The starting design is a nanobody (VHH) that lies across a mostly helical surface of its target, a LexA repressor DNA-binding domain-containing protein from Hyphomicrobiales.

Target sequence: MTGGLTHQQADTLRFIQAFITESGGAGPSYDEIKDALGLASKSGVNRLLKALEERGRIRRLPHRARAIEIIRGV

Starting binder sequence: QVQLQESGGGLVQAGGSLRLSCAASGRTSGIFIMGWYRQAPGKERELVATILSDGSTIYADSVRGRFTIARDNAKNTVYLQMNSLNPEDTAVYYCNAWRRGDSGPGAAQYWGQGTQVTVSS

Co-folded model of the target and the binder:
């Protein structure tokens, strides 16, 4: 269940998870997310990340590269 | 360090189907995401489909339900089955792969040379 996420929000979360898992713990950059989701701008990326943050699915550390973390249950 | 070779493009009538293939060679063991993008003349390159390391897929809304991405890990090959093609699908299709770094966090992207798909009405 997507927990009320749009398809694009769910896709974004899955990409972030796969990237962190496979890259050795680093979150993807905003440019990498833009490319992976086919978005036109970083502002679109920020909007998606804000939505995921508001839903408690990710945490962001401001002013740090690759500082997106997945918030897991249990 | 990764080479991507696309094949399967060509000319097809509207309503028809094509299957694209992309074979990866070189340092392929670290590839964790593969996908397809396309670019029509005068337009920005756009996502078509991506397959993630866990087998889940991402599709652009414009192709959802018509295109299917699949990956054969044993062959380091990704496929794009394109059904119900229309003239708006005409573009150069590029294969893309993401490979993890060997010493530290991060990843690199690799791109193929592209294969032309032309859909005539």
């Amino acid at each position: 269940m997507t927990g009320g996420l749009t398809h694009q929000q769910a896709d974004t979360l899955r990409f972030i998870q796969a990237f962190i898992t496979e890259s050795g713990g680093a979150g993807p950059s905003y440019d990498e997310i833009k490319d992976a989701l086919g978005l036109a701008s970083k502002s679109g990326v920020n909007r998606l990340l804000k939505a995921l943050e508001e839903r408690g699915r990710i945490r962001r550390l401001p002013h740090r590269a690759r500082a997106i973390e997945i918030i897991r249950g249990v | 360090q990764v080479q991507l070779q696309e094949s399967g493009g060509g000319l097809v009538q509207a309503g028809g189907s094509l299957r694209l293939s992309c074979a990866a060679s070189g340092r392929t063991s670290g590839i964790f995401i593969m996908g397809w993008y396309r670019q029509a003349p005068g337009k920005e390159r756009e996502l078509v489909a991506t397959i993630l390391s866990d087998g889940s897929t991402i599709y652009a809304d414009s192709v959802r339900g018509r295109f299917t991405i699949a990956r054969d890990n044993a062959k380091n090959t990704v496929y794009l089955q394109m059904n119900s093609l229309n003239p708006e699908d005409t573009a150069v299709y590029y294969c893309n792969a993401w490979r993890r770094g060997d010493s530290g966090p991060g990843a690199a992207q690799y791109w193929g040379q592209g294969t032309q798909v032309t859909v005539s009405s």

All structures and binding outcomes here are predictions, with no experimental measurements behind them. Numbering runs sequentially along each chain rather than following an antibody scheme.

The binder's Phe32, Ile33, Trp98 and Ala107 cover a hydrophobic patch formed by target Phe15 and Phe19. Around it, binder Arg100 forms a salt bridge with target Glu22, and binder Tyr37 and Gln109 hydrogen-bond to target Asp35. The CDR2 loop lies against target Asp11 and Arg14. Each design carries binder mutations made on the parent sequence, the best design up to that point, and is compared with it.

## Design 1: positions 57 and 100

With leucine in place of Thr57 and glutamine in place of Arg100, predicted affinity is higher. Gln100 gives up the salt bridge but hydrogen-bonds to both the side chain and backbone of target Glu22, suggesting that a neutral partner suffices there. Position 57 loses its backbone hydrogen bond to target Arg14, so the contacts offer no clear reason for the gain. Both mutations carry forward.

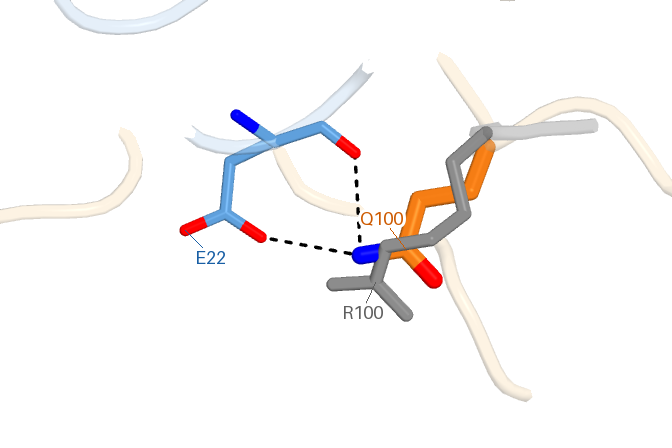
Glutamine (orange) in place of binder Arg100 (gray), with target Glu22 (blue). Each close-up shows one of several predicted models, with close polar atoms joined by dashes; the description keeps to bonds found in a majority of the models.

## Design 2: positions 32 and 56

Tyrosine in place of Phe32 and aspartate in place of Ser56 give much lower predicted affinity. Tyr32 retains target Glu22 but loses Phe19, perhaps because its hydroxyl suits the hydrophobic patch poorly. Position 56 only grazes target Arg14, before and after. The parent sequence stays.

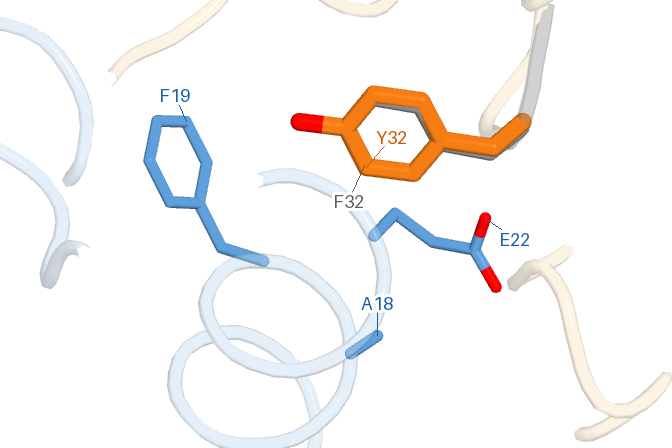
Tyrosine in place of binder Phe32, with target Ala18, Phe19 and Glu22.

## Design 3: positions 33 and 109

With asparagine in place of Ile33 and arginine in place of Gln109, predicted affinity is lower. Arg109 replaces a hydrogen bond to target Asp35 with a salt bridge, while Asn33 keeps little of isoleucine's contact with target Phe15. Binder Gln100 also loses a hydrogen bond to target Glu22. Despite the new charge pair, neither mutation is kept.

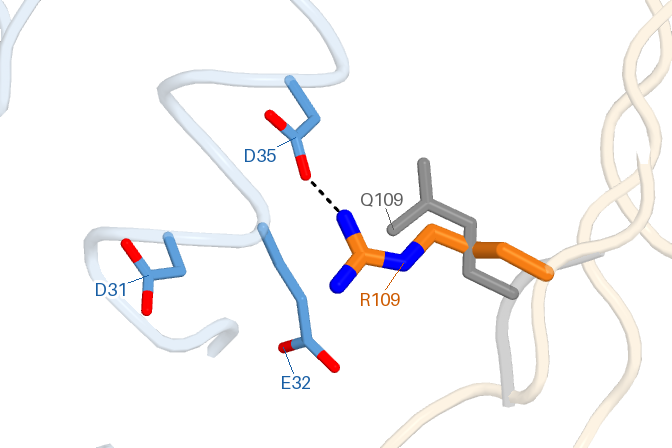
Arginine in place of binder Gln109, with target Asp31, Glu32 and Asp35.

## Design 4: positions 58 and 105

Asparagine in place of both Ile58 and Pro105 leaves predicted affinity about the same. Asn58 stays against target Asp11 and adds a hydrogen bond to Arg14, whereas Asn105 loses proline's close fit against target Gly24 and Ala26. Gains and losses may cancel, and the parent sequence is retained.

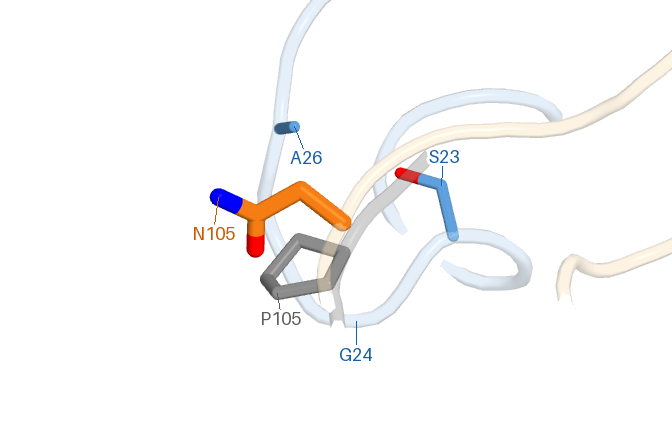
Asparagine in place of binder Pro105, with target Ser23, Gly24 and Ala26.

## Design 5: positions 107 and 109

Tyrosine in place of Ala107 and asparagine in place of Gln109 lower predicted affinity sharply. Tyr107 adds hydrogen bonds to the target backbone at Glu22 and Ser23, but neighbouring binder Gly106 loses its backbone bond to Ser23, possibly to make room for the ring. The shorter Asn109 no longer hydrogen-bonds to target Asp35. Both mutations are dropped.

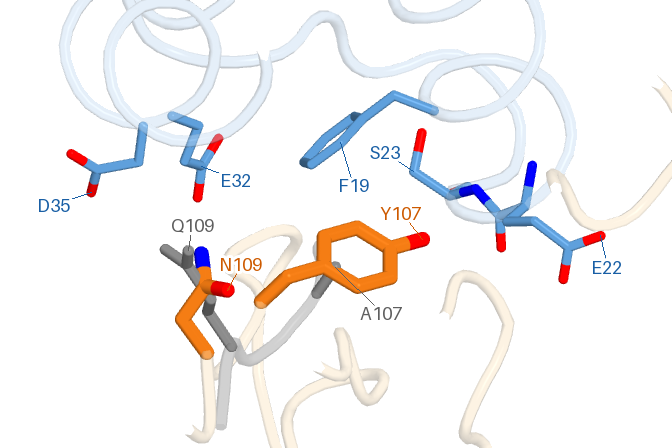
Tyrosine and asparagine in place of binder Ala107 and Gln109, with target Phe19, Glu22, Ser23 and Asp35.

## Design 6: positions 58 and 107

With asparagine in place of Ile58 and leucine in place of Ala107, predicted affinity is much lower. The original residues touch target Asp11 and Phe19, respectively, but the new complex cannot be modelled reliably. Since Asn58 is tolerated in design 4, leucine's bulk is the likelier cause, though it is not tested alone. The parent sequence stands.

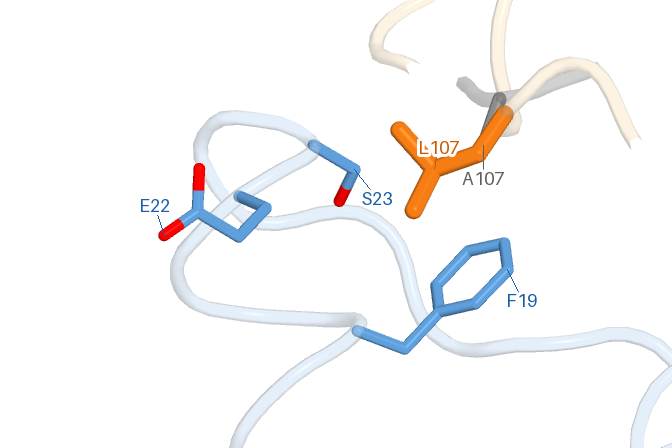
Leucine in place of binder Ala107, with target Phe19, Glu22 and Ser23.

## Design 7: positions 32 and 52

Glutamate in place of Phe32 and methionine in place of Leu52 yield far lower predicted affinity. No dependable binding geometry emerges, so whether Met52 keeps leucine's contact with target Arg14 is unknown. Glu32 would plausibly leave target Phe19 less covered and repel target Glu22. Neither mutation is kept.

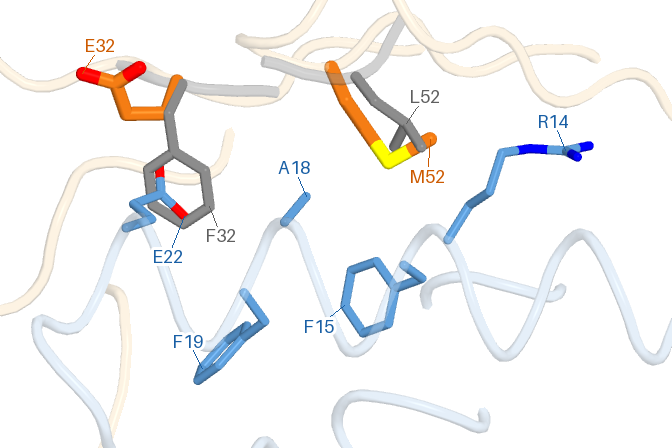
Glutamate and methionine in place of binder Phe32 and Leu52, with target Arg14, Phe19 and Glu22.

## Design 8: positions 53 and 56

For arginine in place of Ser53 and valine in place of Ser56, predicted affinity is much lower. Arg53 adds a salt bridge to serine's contact with target Glu22, and Val56 sits more closely against target Arg14. These apparently favourable contacts do not explain the result. The parent sequence stays.

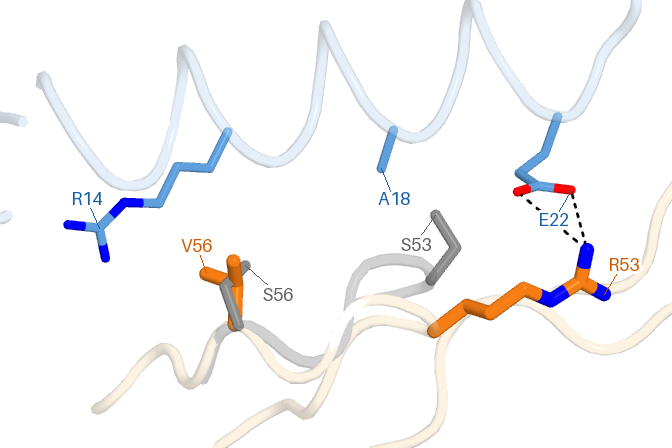
Arginine and valine in place of binder Ser53 and Ser56, with target Arg14, Ala18 and Glu22.

## Design 9: positions 98 and 106

Phenylalanine in place of Trp98 and glutamine in place of Gly106 make predicted affinity far lower. Phe98 still meets target Phe15, Phe19 and Glu32, and Gln106 preserves the backbone bond to target Ser23. The smaller ring may bury less surface, and binder Gln109 loses its hydrogen bond to target Asp35. Both mutations are discarded.

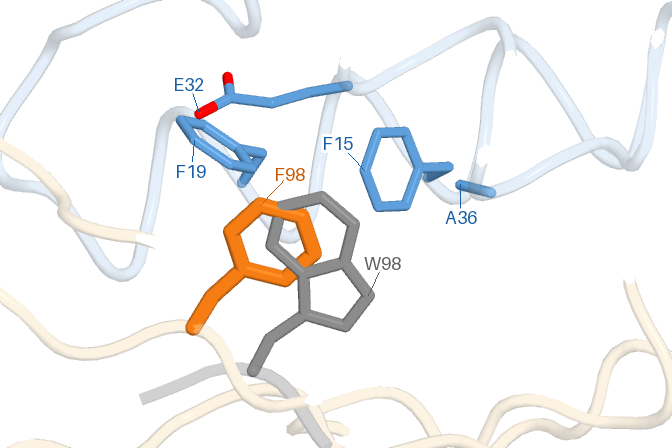
Phenylalanine in place of binder Trp98, with target Phe15, Phe19 and Glu32.

## Design 10: positions 33 and 59

With alanine in place of both Ile33 and Tyr59, predicted affinity is higher. Ala33 gives up contact with target Phe15, while the backbone of Ala59 hydrogen-bonds to target Asp11, which tyrosine only brushes. Binder Ser53 gains a hydrogen bond to target Glu22, and binder Leu52 reaches target Ala18. Smaller side chains may let CDR2 settle against the helix. This design becomes the parent sequence.

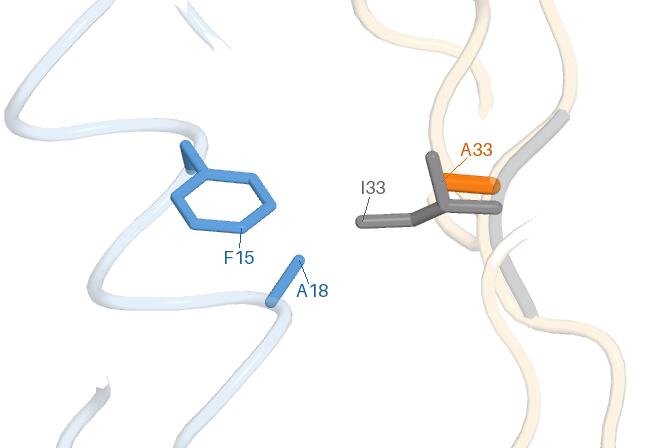
Alanine in place of binder Ile33, with target Phe15 and Ala18.

## Design 11: positions 32 and 52

Leucine in place of Phe32 and isoleucine in place of Leu52 give much lower predicted affinity. Both positions lose target Ala18, and binder Leu32 and Trp98 both lose target Phe19. The replacements remain hydrophobic, so size and shape probably matter here too. Neither carries forward.

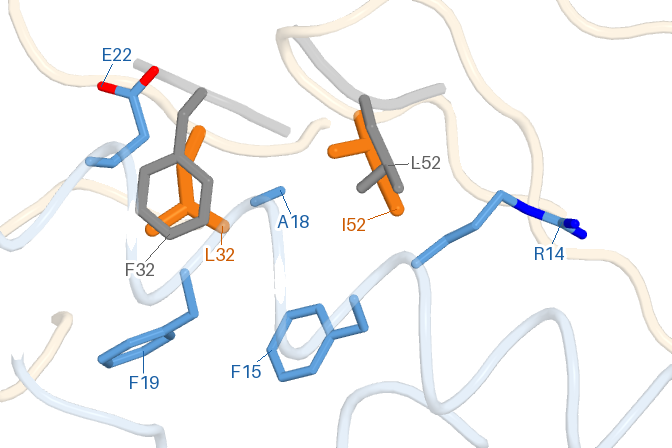
Leucine and isoleucine in place of binder Phe32 and Leu52, with target Arg14, Ala18 and Phe19.

## Design 12: positions 58 and 106

With histidine in place of Ile58 and asparagine in place of Gly106, predicted affinity is far lower. In the parent sequence, Ile58 rests against target Asp11 and Arg14, while Gly106 makes only glancing contacts. The new binder's placement is too uncertain to explain the loss, and both mutations are dropped.

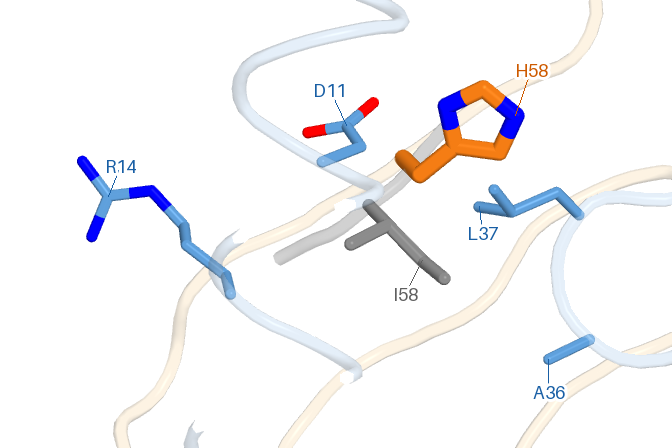
Histidine in place of binder Ile58, with target Asp11 and Arg14.

## Design 13: positions 106 and 107

Tryptophan in place of Gly106 and leucine in place of Ala107 lower predicted affinity. For all its size, Trp106 merely skims target Arg66. Leu107 keeps target Phe19 and reaches Glu22 and Ser23, but loses alanine's backbone hydrogen bond to target Glu32. The added bulk may fit this loop poorly. The parent sequence is unchanged.

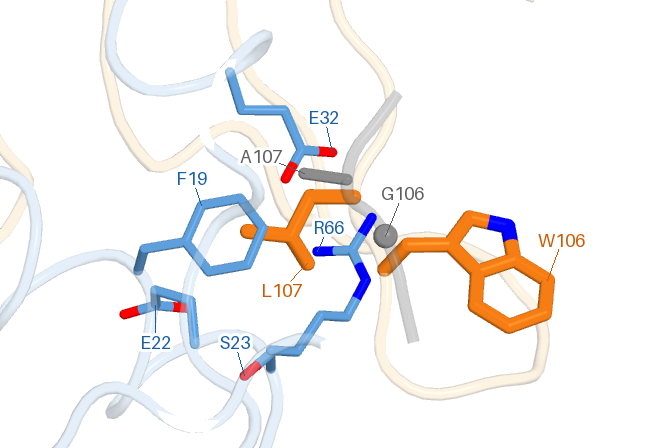
Tryptophan and leucine in place of binder Gly106 and Ala107, with target Phe19, Glu32 and Arg66.

## Design 14: positions 32 and 106

With leucine in place of both Phe32 and Gly106, predicted affinity is lower. Leu32 keeps target Phe19 and Glu22 and trades Ala18 for Phe15, though it may cover them less fully than a flat ring. Leu106, like glycine, hardly engages the target. Neither mutation is retained.

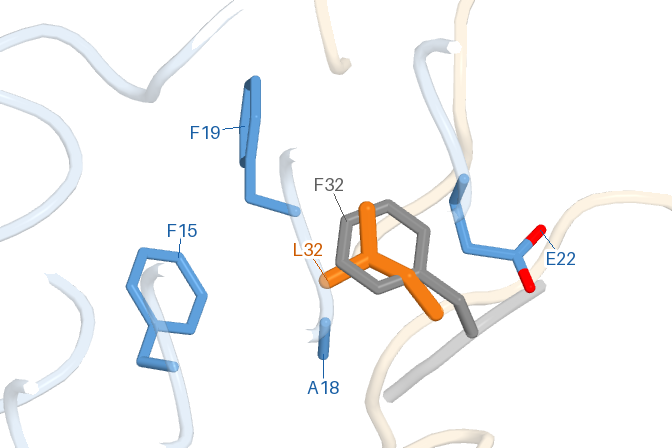
Leucine in place of binder Phe32, with target Phe15, Ala18, Phe19 and Glu22.

## Design 15: positions 32 and 106

Tryptophan in place of Phe32 and valine in place of Gly106 give higher predicted affinity. The broader ring of Trp32 adds target Phe15 while keeping Ala18, Phe19 and Glu22. Val106 nestles against target Phe19, Ser23, Ala26 and Arg66, where glycine offers little contact. Together they probably bury the hydrophobic patch more completely, though their contributions cannot be separated. Both join the parent sequence.

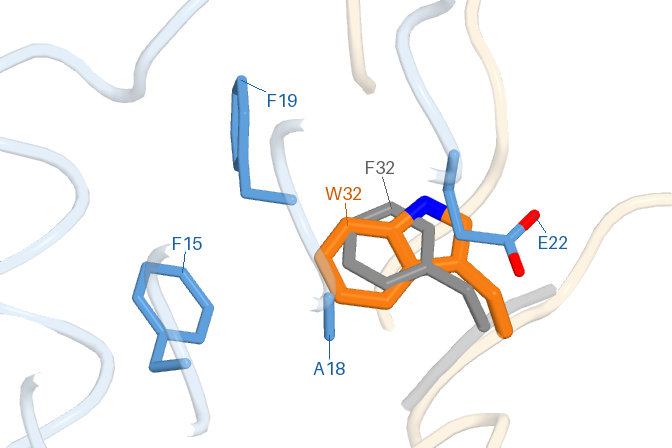
Tryptophan in place of binder Phe32, with target Phe15, Ala18, Phe19 and Glu22.

## Design 16: positions 53 and 58

For tyrosine in place of both Ser53 and Ile58, predicted affinity is much lower. Ser53 hydrogen-bonds to target Glu22, and Ile58 touches target Asp11 and Arg14. Large rings may crowd these sites, but no trustworthy model of the complex is available to confirm this. The parent sequence stays.

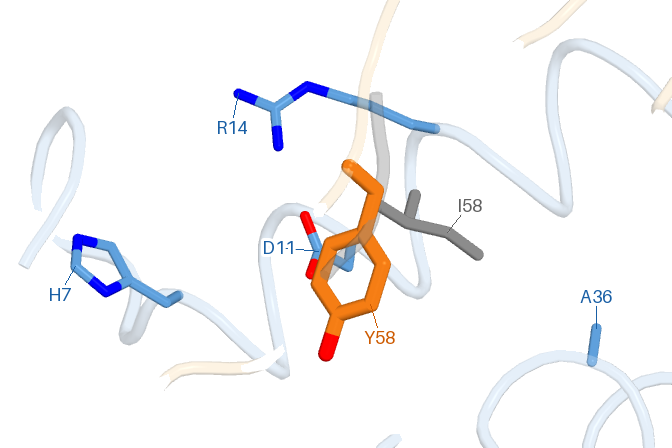
Tyrosine in place of binder Ile58, overlaid on the parent's pose, with target His7, Asp11 and Arg14.

## Design 17: positions 32 and 58

Leucine in place of Trp32 and asparagine in place of Ile58 lower predicted affinity greatly. The binder cannot be placed with confidence, so its new contacts are unknown. Losing the ring over target Phe15 and Phe19 is a plausible cause, consistent with the other Leu32 designs, although Asn58 may contribute. Neither mutation is kept.

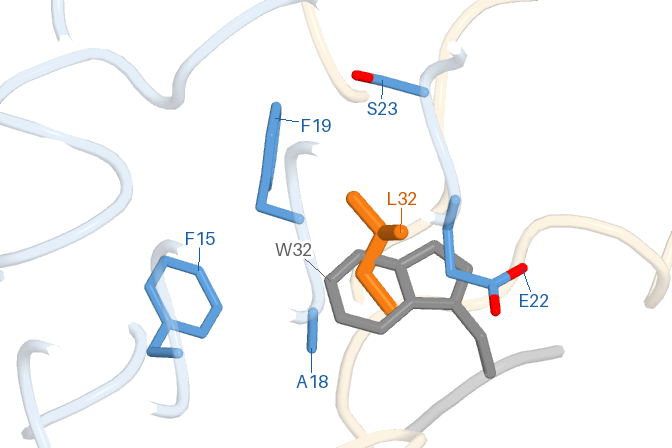
Leucine in place of binder Trp32, with target Phe15, Ala18, Phe19 and Glu22.

## The final design and what the target favours

Design 15 is the best overall, with a confidently modelled interface and far higher predicted affinity than the start. It carries the new residues Trp32, Ala33, Leu57, Ala59, Gln100 and Val106.

Final binder sequence: QVQLQESGGGLVQAGGSLRLSCAASGRTSGIWAMGWYRQAPGKERELVATILSDGSLIAADSVRGRFTIARDNAKNTVYLQMNSLNPEDTAVYYCNAWRQGDSGPVAAQYWGQGTQVTVSS

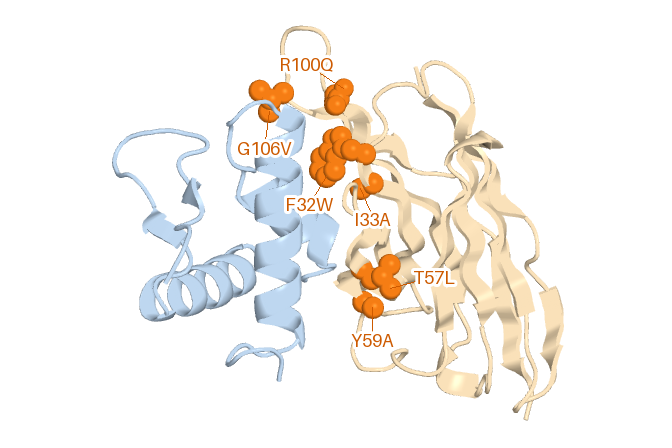
The final complex, with the target pale blue, the binder pale orange and side chains that differ from the start as orange spheres.

The predictions favour broad hydrophobic cover over target Phe15 and Phe19, supplied by tryptophans at binder positions 32 and 98, a compact valine at 106 and a small alanine at 107. Alongside, the aliphatic binder residues Leu52 and Ile58 cover target Asp11, Arg14 and Ala18.

At the rim, they favour neutral hydrogen-bonding groups: binder Ser53 and Gln100 for target Glu22, binder Gln109 for target Asp35, and binder Tyr37 for the backbone of target Ala36. Small side chains at binder positions 33 and 59 do well together, with target Asp11 held by the backbone of Ala59 and a salt bridge from binder Arg64.

Because the mutations come in pairs, advice on single positions is inferred. With that caution, the predictions argue against leucine, tyrosine or glutamate at 32, a smaller ring at 98, bulky residues at 53 or 107, and rings at 58. They also give no support to adding arginine at 53 or 109 simply to pair with the target's acidic side chains.